Our starting design is a 92-residue minibinder set against Elongin-B.

Here is the target: MDVFLMIRRHKTTIFTDAKESTTVYELKRIVEGILKRPPEDQRLFKDDQILEDSKTLGDCGFTNQTARPQAPATIGLAFRINDDVFEQLRIDSFSTPPELPDVMKPQDSGSAASEQGVQ

And here is the binder: QIYYFDEGAMIYENSKGDKLFLSNAYPEDEDDEYKLPNGILFKGGKPEPVKAEIYEEFKKLFDDDGKPVDPDSKEYKEAYKKFKELVKKYLQ

The structures and binding outcomes that follow all come from computation, and none has been measured.

The binder's first strand pairs with a target strand, its Y3 and F5 making backbone hydrogen bonds to target F15 and T13. Binder F5, F21, I40 and F42 gather around target F15. The binder's second strand follows the target loop from F94 to P97, and its second helix reaches target L100. Every mutation we meet is in the binder.

## Candidate 1: F42I and P47I

F42, in the fourth strand, rests against target F15, P69, Q70 and P72. P47, in the fifth, grazes target F4.

The F42I/P47I variant shows greatly improved predicted binding, and both mutations carry forward. I42 keeps target Q70 and P72, I47 takes over target P69, and binder G17 and D18 gain hydrogen bonds to target Q70. Two branched side chains may fit this loop better, though we cannot separate their contributions.

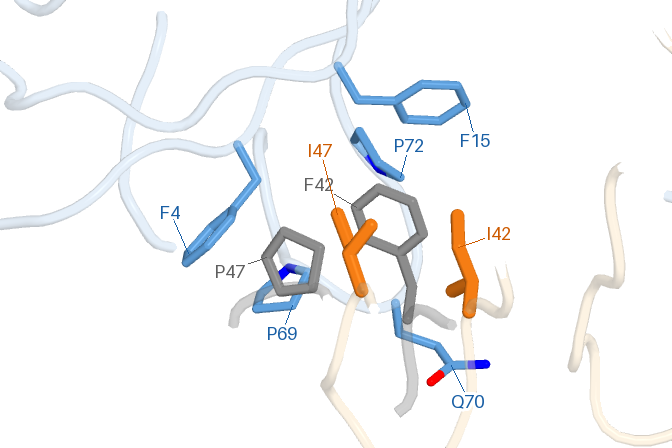
F42I and P47I near target F15, P69, Q70 and P72, with old side chains gray, new ones orange and target residues blue. These views use one predicted model apiece and draw its polar contacts as dashes; the text counts only contacts that most of the models share.

## Candidate 2: F5W and G17N

F5 pairs with target T13 and leans on target F15. The backbone of G17, in the third strand, bonds to target Q70.

The predicted verdict on F5W/G17N: binding is much worse than for the best design so far. No reliable binding arrangement emerges. Tryptophan may crowd the paired strands, or position 17 may need glycine's flexibility.

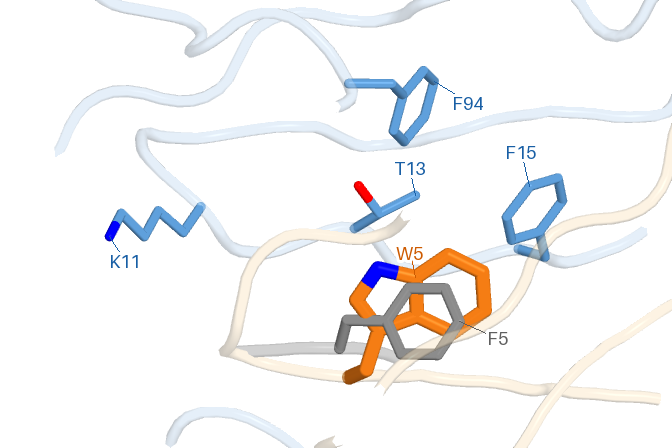
F5W beside target K11, T13, F15 and F94.

## Candidate 3: E13V and F62H

E13, in the second strand, brushes target Q119, while loop residue F62 sits on target P98.

The E13V/F62H variant should, by prediction, bind about as well as candidate 1, which we keep. V13 grazes target V103 and M104, and H62 makes no lasting contact, suggesting that neither original side chain is essential.

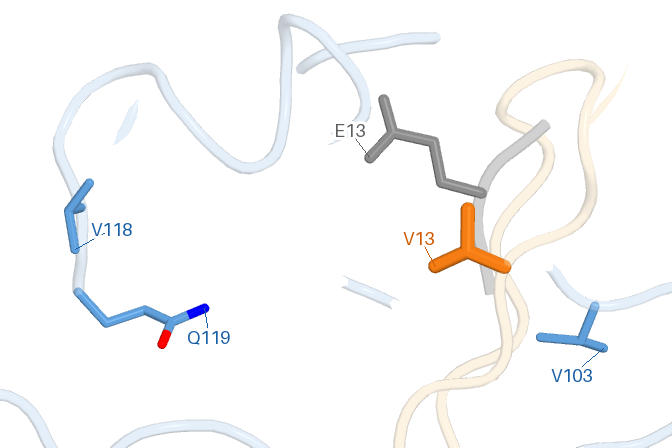
E13V with target V103, V118 and Q119.

## Candidate 4: Y4I and I40L

Y4, in the first strand, lies against target I14 and I34. I40, in the fourth, meets target F15.

Carrying Y4I and I40L, the binder improves in predicted binding and becomes the best design so far. Both positions keep their partners, while binder I2 gains target I34, and binder Y12 and L61 engage target P98. Either mutation might let these hydrophobic surfaces settle together better.

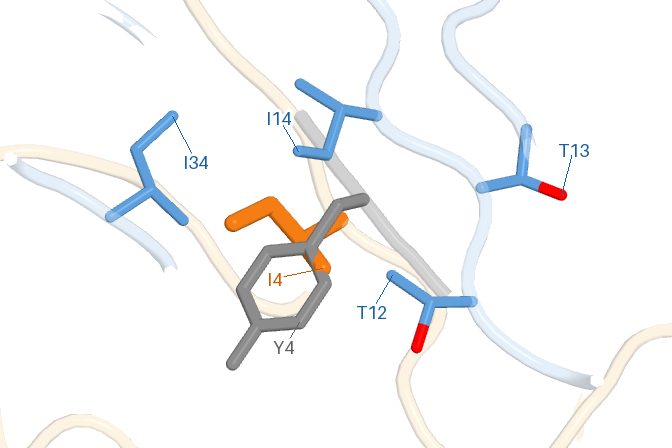
Y4I against target T12, T13, I14 and I34.

## Candidate 5: Y3L and I42R

Y3 both hydrogen-bonds to and rests on target F15. I42 touches target Q70 and P72.

The Y3L/I42R variant shows sharply reduced predicted binding, with no convincing placement on the target. Losing the aromatic ring could matter, as could putting a long, charged arginine against proline.

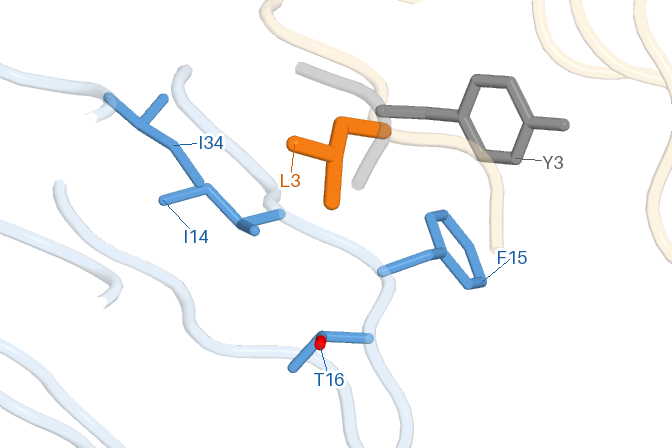
Y3L near target I14, F15, T16 and I34.

## Candidate 6: Y34I and L40W

Binder Y34, in a loop, contacts I34 on the target's helix, and L40 contacts target F15.

The computed verdict on Y34I/L40W: binding is far worse, and the complex becomes uncertain. Tryptophan may overfill a space that accepts isoleucine or leucine, or the smaller residue at binder position 34 may fall short.

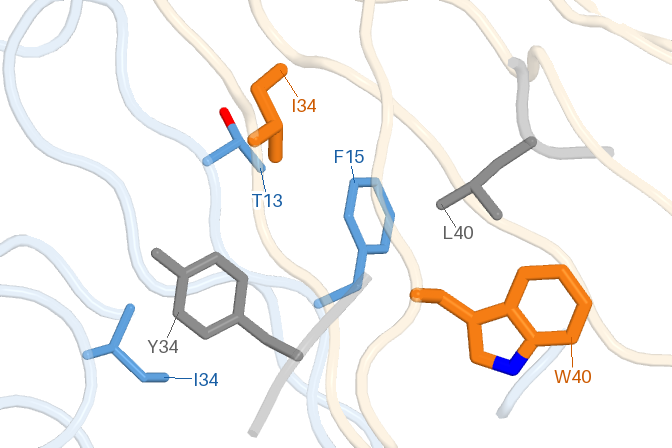
L40W and Y34I overlaid on the earlier design's pose, with target T13, F15 and I34.

## Candidate 7: I11F and I42L

I11, in the second strand, lies on target F94, and I42 on target Q70 and P72.

The I11F/I42L variant is expected to bind far less tightly than candidate 4. We have no dependable structure to inspect, but phenylalanine may be too bulky, or leucine may branch in an awkward place.

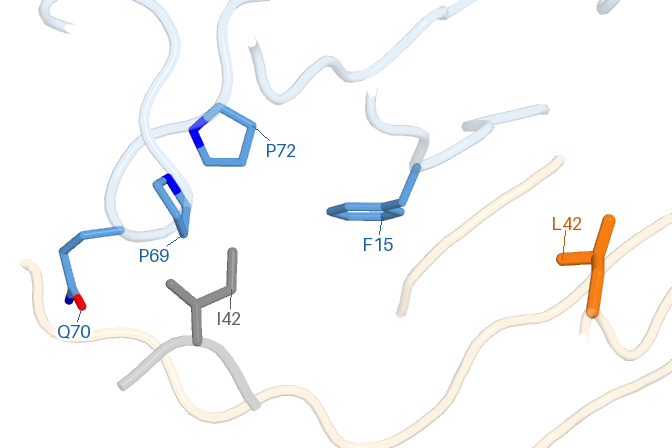
I42L superimposed on the earlier design's pose, with target F15, P69, Q70 and P72.

## Candidate 8: D31E and I47L

Loop residue D31 has no regular target partner, while I47 touches target P69.

Carrying D31E and I47L, the binder is impaired in predicted binding. L47 still reaches target P69, but binder Y12, L61 and F62 lose target P98. Perhaps the binder shifts, since the local contacts alone do not explain this.

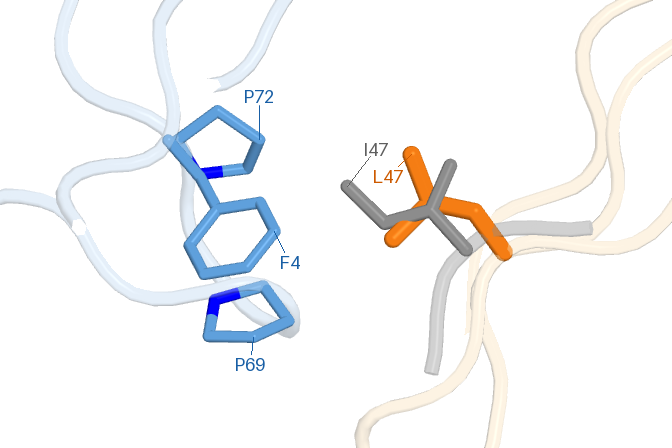
I47L beside target F4, P69 and P72.

## Candidate 9: I2P and L61F

I2, just before the first strand, touches target I34. L61, in the first helix, touches target P98.

The I2P/L61F variant shows reduced predicted binding. P2 keeps its partner, but F61 only skims target P98, binder F62 loses it, and binder Y80 loses its hydrogen bond to the backbone of target E99. The larger ring may displace this target loop, although proline could contribute.

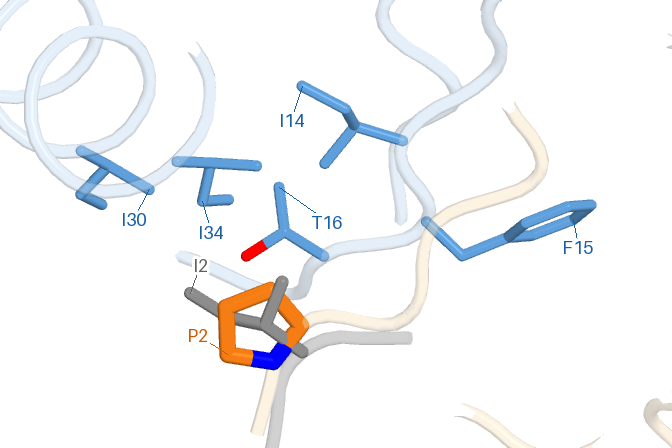
I2P near target I14, F15, T16, I30 and I34.

## Candidate 10: F5R and F83W

F5 bonds to target T13 and covers target F15. F83, in the second helix, meets target L100.

The predicted verdict on F5R/F83W: binding is much worse, with no trustworthy arrangement of the pair. Arginine would bring charge into a hydrophobic cluster, and tryptophan may crowd target L100.

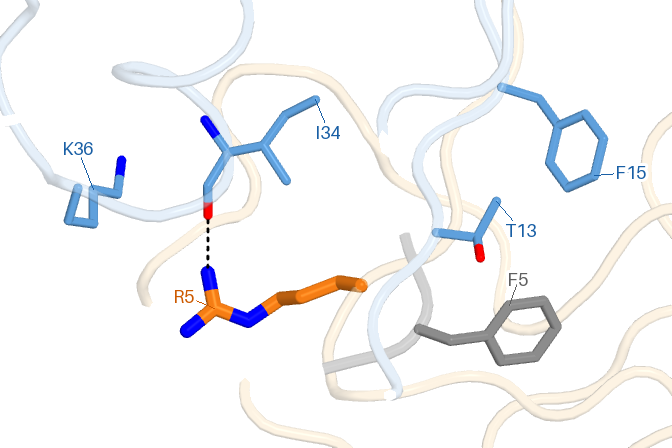
F5R with target T13, F15, I34 and K36.

## Candidate 11: I11P and L36V

I11 rests on target F94, while loop residue L36 makes no consistent target contact.

The I11P/L36V variant is expected to bind more tightly than candidate 4, and becomes the best design so far. P11 retains target F94, and V36 remains without a partner. Binder I2 gains target T16, and binder I4 trades target I34 for T12. Proline may stiffen the backbone in a useful shape, but its effect is not isolated.

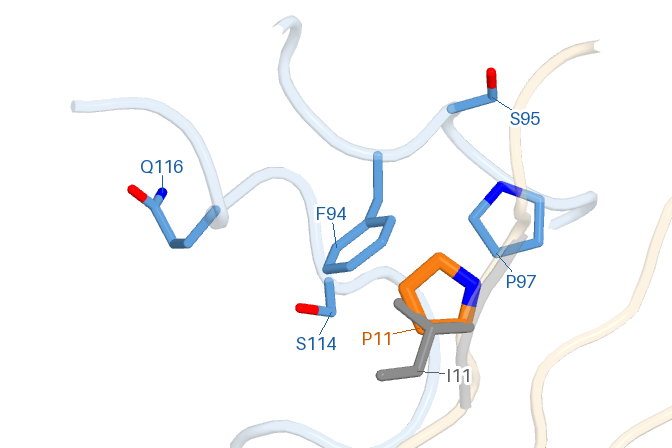
I11P beside target F94, S95 and P97.

## Candidate 12: I4Q and F62M

I4 now lies against target T12 and I14, and F62 against target P98.

Carrying I4Q and F62M, the binder is severely impaired in predicted binding. Q4 abandons those partners for target I34, while M62 keeps target P98. Since position 62 tolerated histidine, the likelier cause is polar glutamine in a largely hydrophobic site.

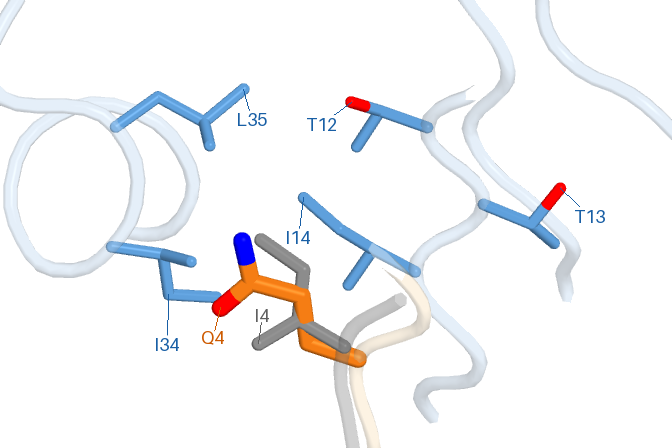
I4Q among target T12, T13, I14, I34 and L35.

## Candidate 13: E13V and K19I

E13 lightly touches target M104, and K19, in the third strand, just reaches target Q70.

The E13V/K19I variant shows reduced predicted binding. V13 still grazes target M104, but I19 has no stable contact, and binder D18 loses its hydrogen bond to target Q70. E13V appeared earlier in a neutral pair, so suspicion falls on replacing lysine beside this polar site.

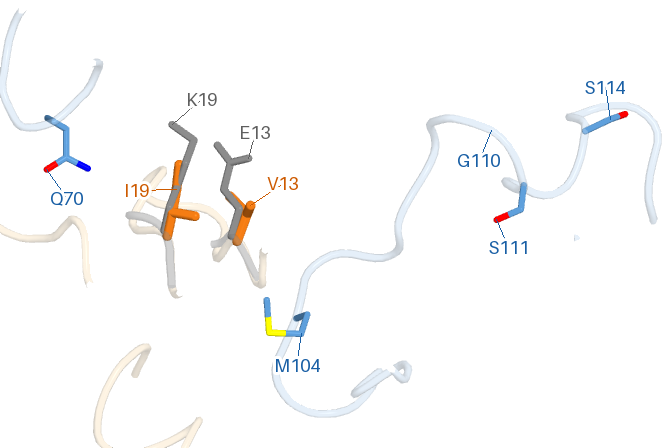
E13V and K19I with target Q70, M104, G110, S111 and S114.

## Candidate 14: F62I and Y80L

F62 touches target P98. Y80, in the second helix, bonds to the backbone of target E99 and leans on target L100.

The computed verdict on F62I/Y80L: binding is far worse. I62 and L80 merely brush target P98 and L100, respectively. Leucine lacks tyrosine's reach and hydroxyl, a plausible cause, though I62 may share responsibility.

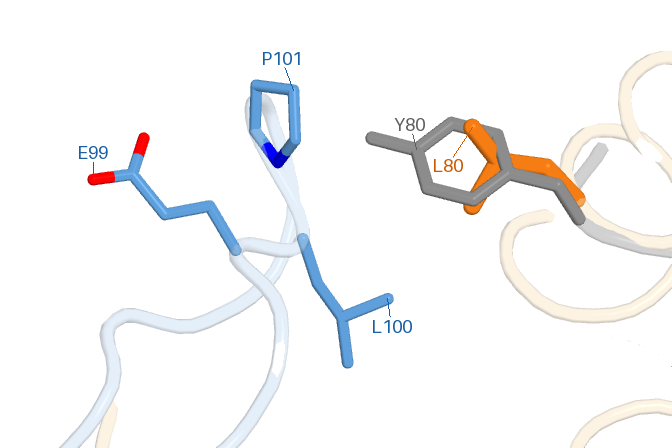
Y80L beside target E99, L100 and P101.

## Candidate 15: E7V and Y34E

Loop residue E7 skims target K11, and binder Y34 rests on target I34.

The E7V/Y34E variant is expected to bind far less tightly than the best design so far, and cannot be placed with confidence. Glutamate probably suits the hydrophobic target I34 poorly, and valine may remove an attraction to target K11.

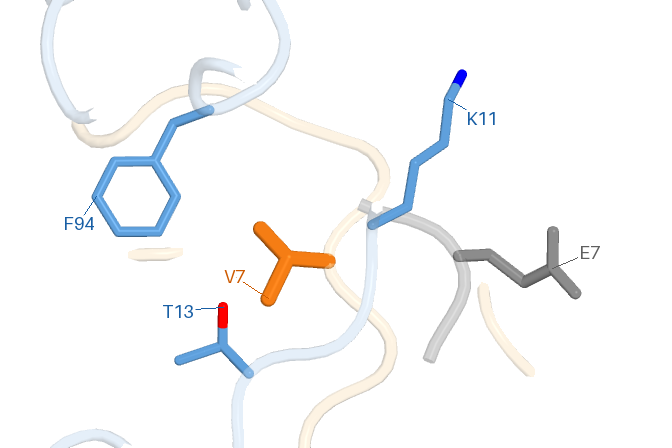
E7V overlaid on the earlier design's pose, with target K11, T13 and F94.

## Candidate 16: D6E and G44A

Both positions lie in loops. D6 grazes target K11 and T12, and the G44 backbone bonds to target Q70.

Carrying D6E and G44A, the binder is essentially unchanged in predicted binding, and neither is kept. The same contacts persist, probably because glutamate preserves the charge and alanine can make the same backbone bond.

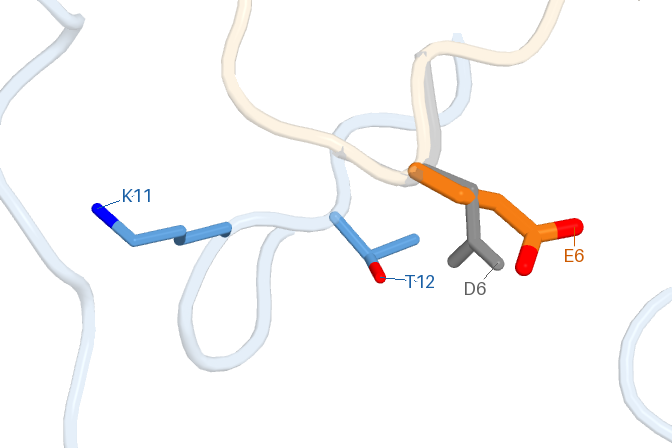
D6E next to target K11 and T12.

## The design as a whole

The overall best is candidate 11, which combines Y4I, I11P, L36V, I40L, F42I and P47I and is predicted to bind far better than the starting design.

Its sequence is: QIYIFDEGAMPYENSKGDKLFLSNAYPEDEDDEYKVPNGLLIKGGKIEPVKAEIYEEFKKLFDDDGKPVDPDSKEYKEAYKKFKELVKKYLQ

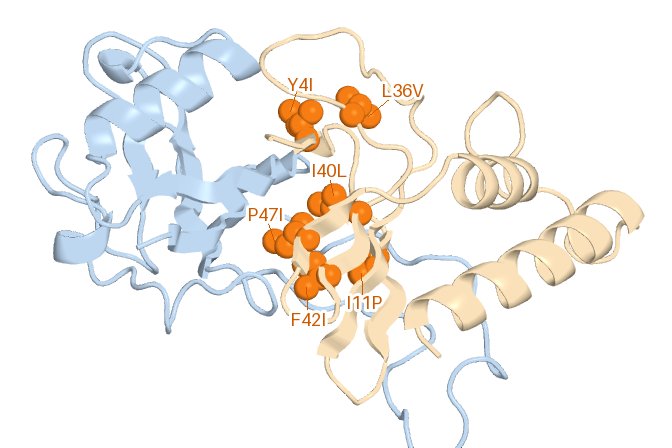
The whole final complex, with the target pale blue, the binder pale orange and side chains that differ from the start as orange spheres.

So what does Elongin-B want? The predictions favor a binder strand paired with target T13 and F15, with hydrophobic F5, F21 and L40 surrounding target F15. Nearby, they favor isoleucine at binder position 4 against target I14, and an aromatic Y34 against target I34.

At the target's P69 to P72 loop, they favor isoleucines at binder positions 42 and 47, plus hydrogen bonds to target Q70. Along the target's F94 to L100 stretch, they favor compact P11 on target F94, Y12 and L61 on target P98, and Y80 and F83 on target L100, with the tyrosines also bonding to the target's backbone.

They disfavor larger rings at binder positions 5, 11, 40, 61 and 83, polar or charged replacements at 4, 5, 34 and 42, and losing Y80. Because the mutations all come in pairs, each single-position preference remains an inference.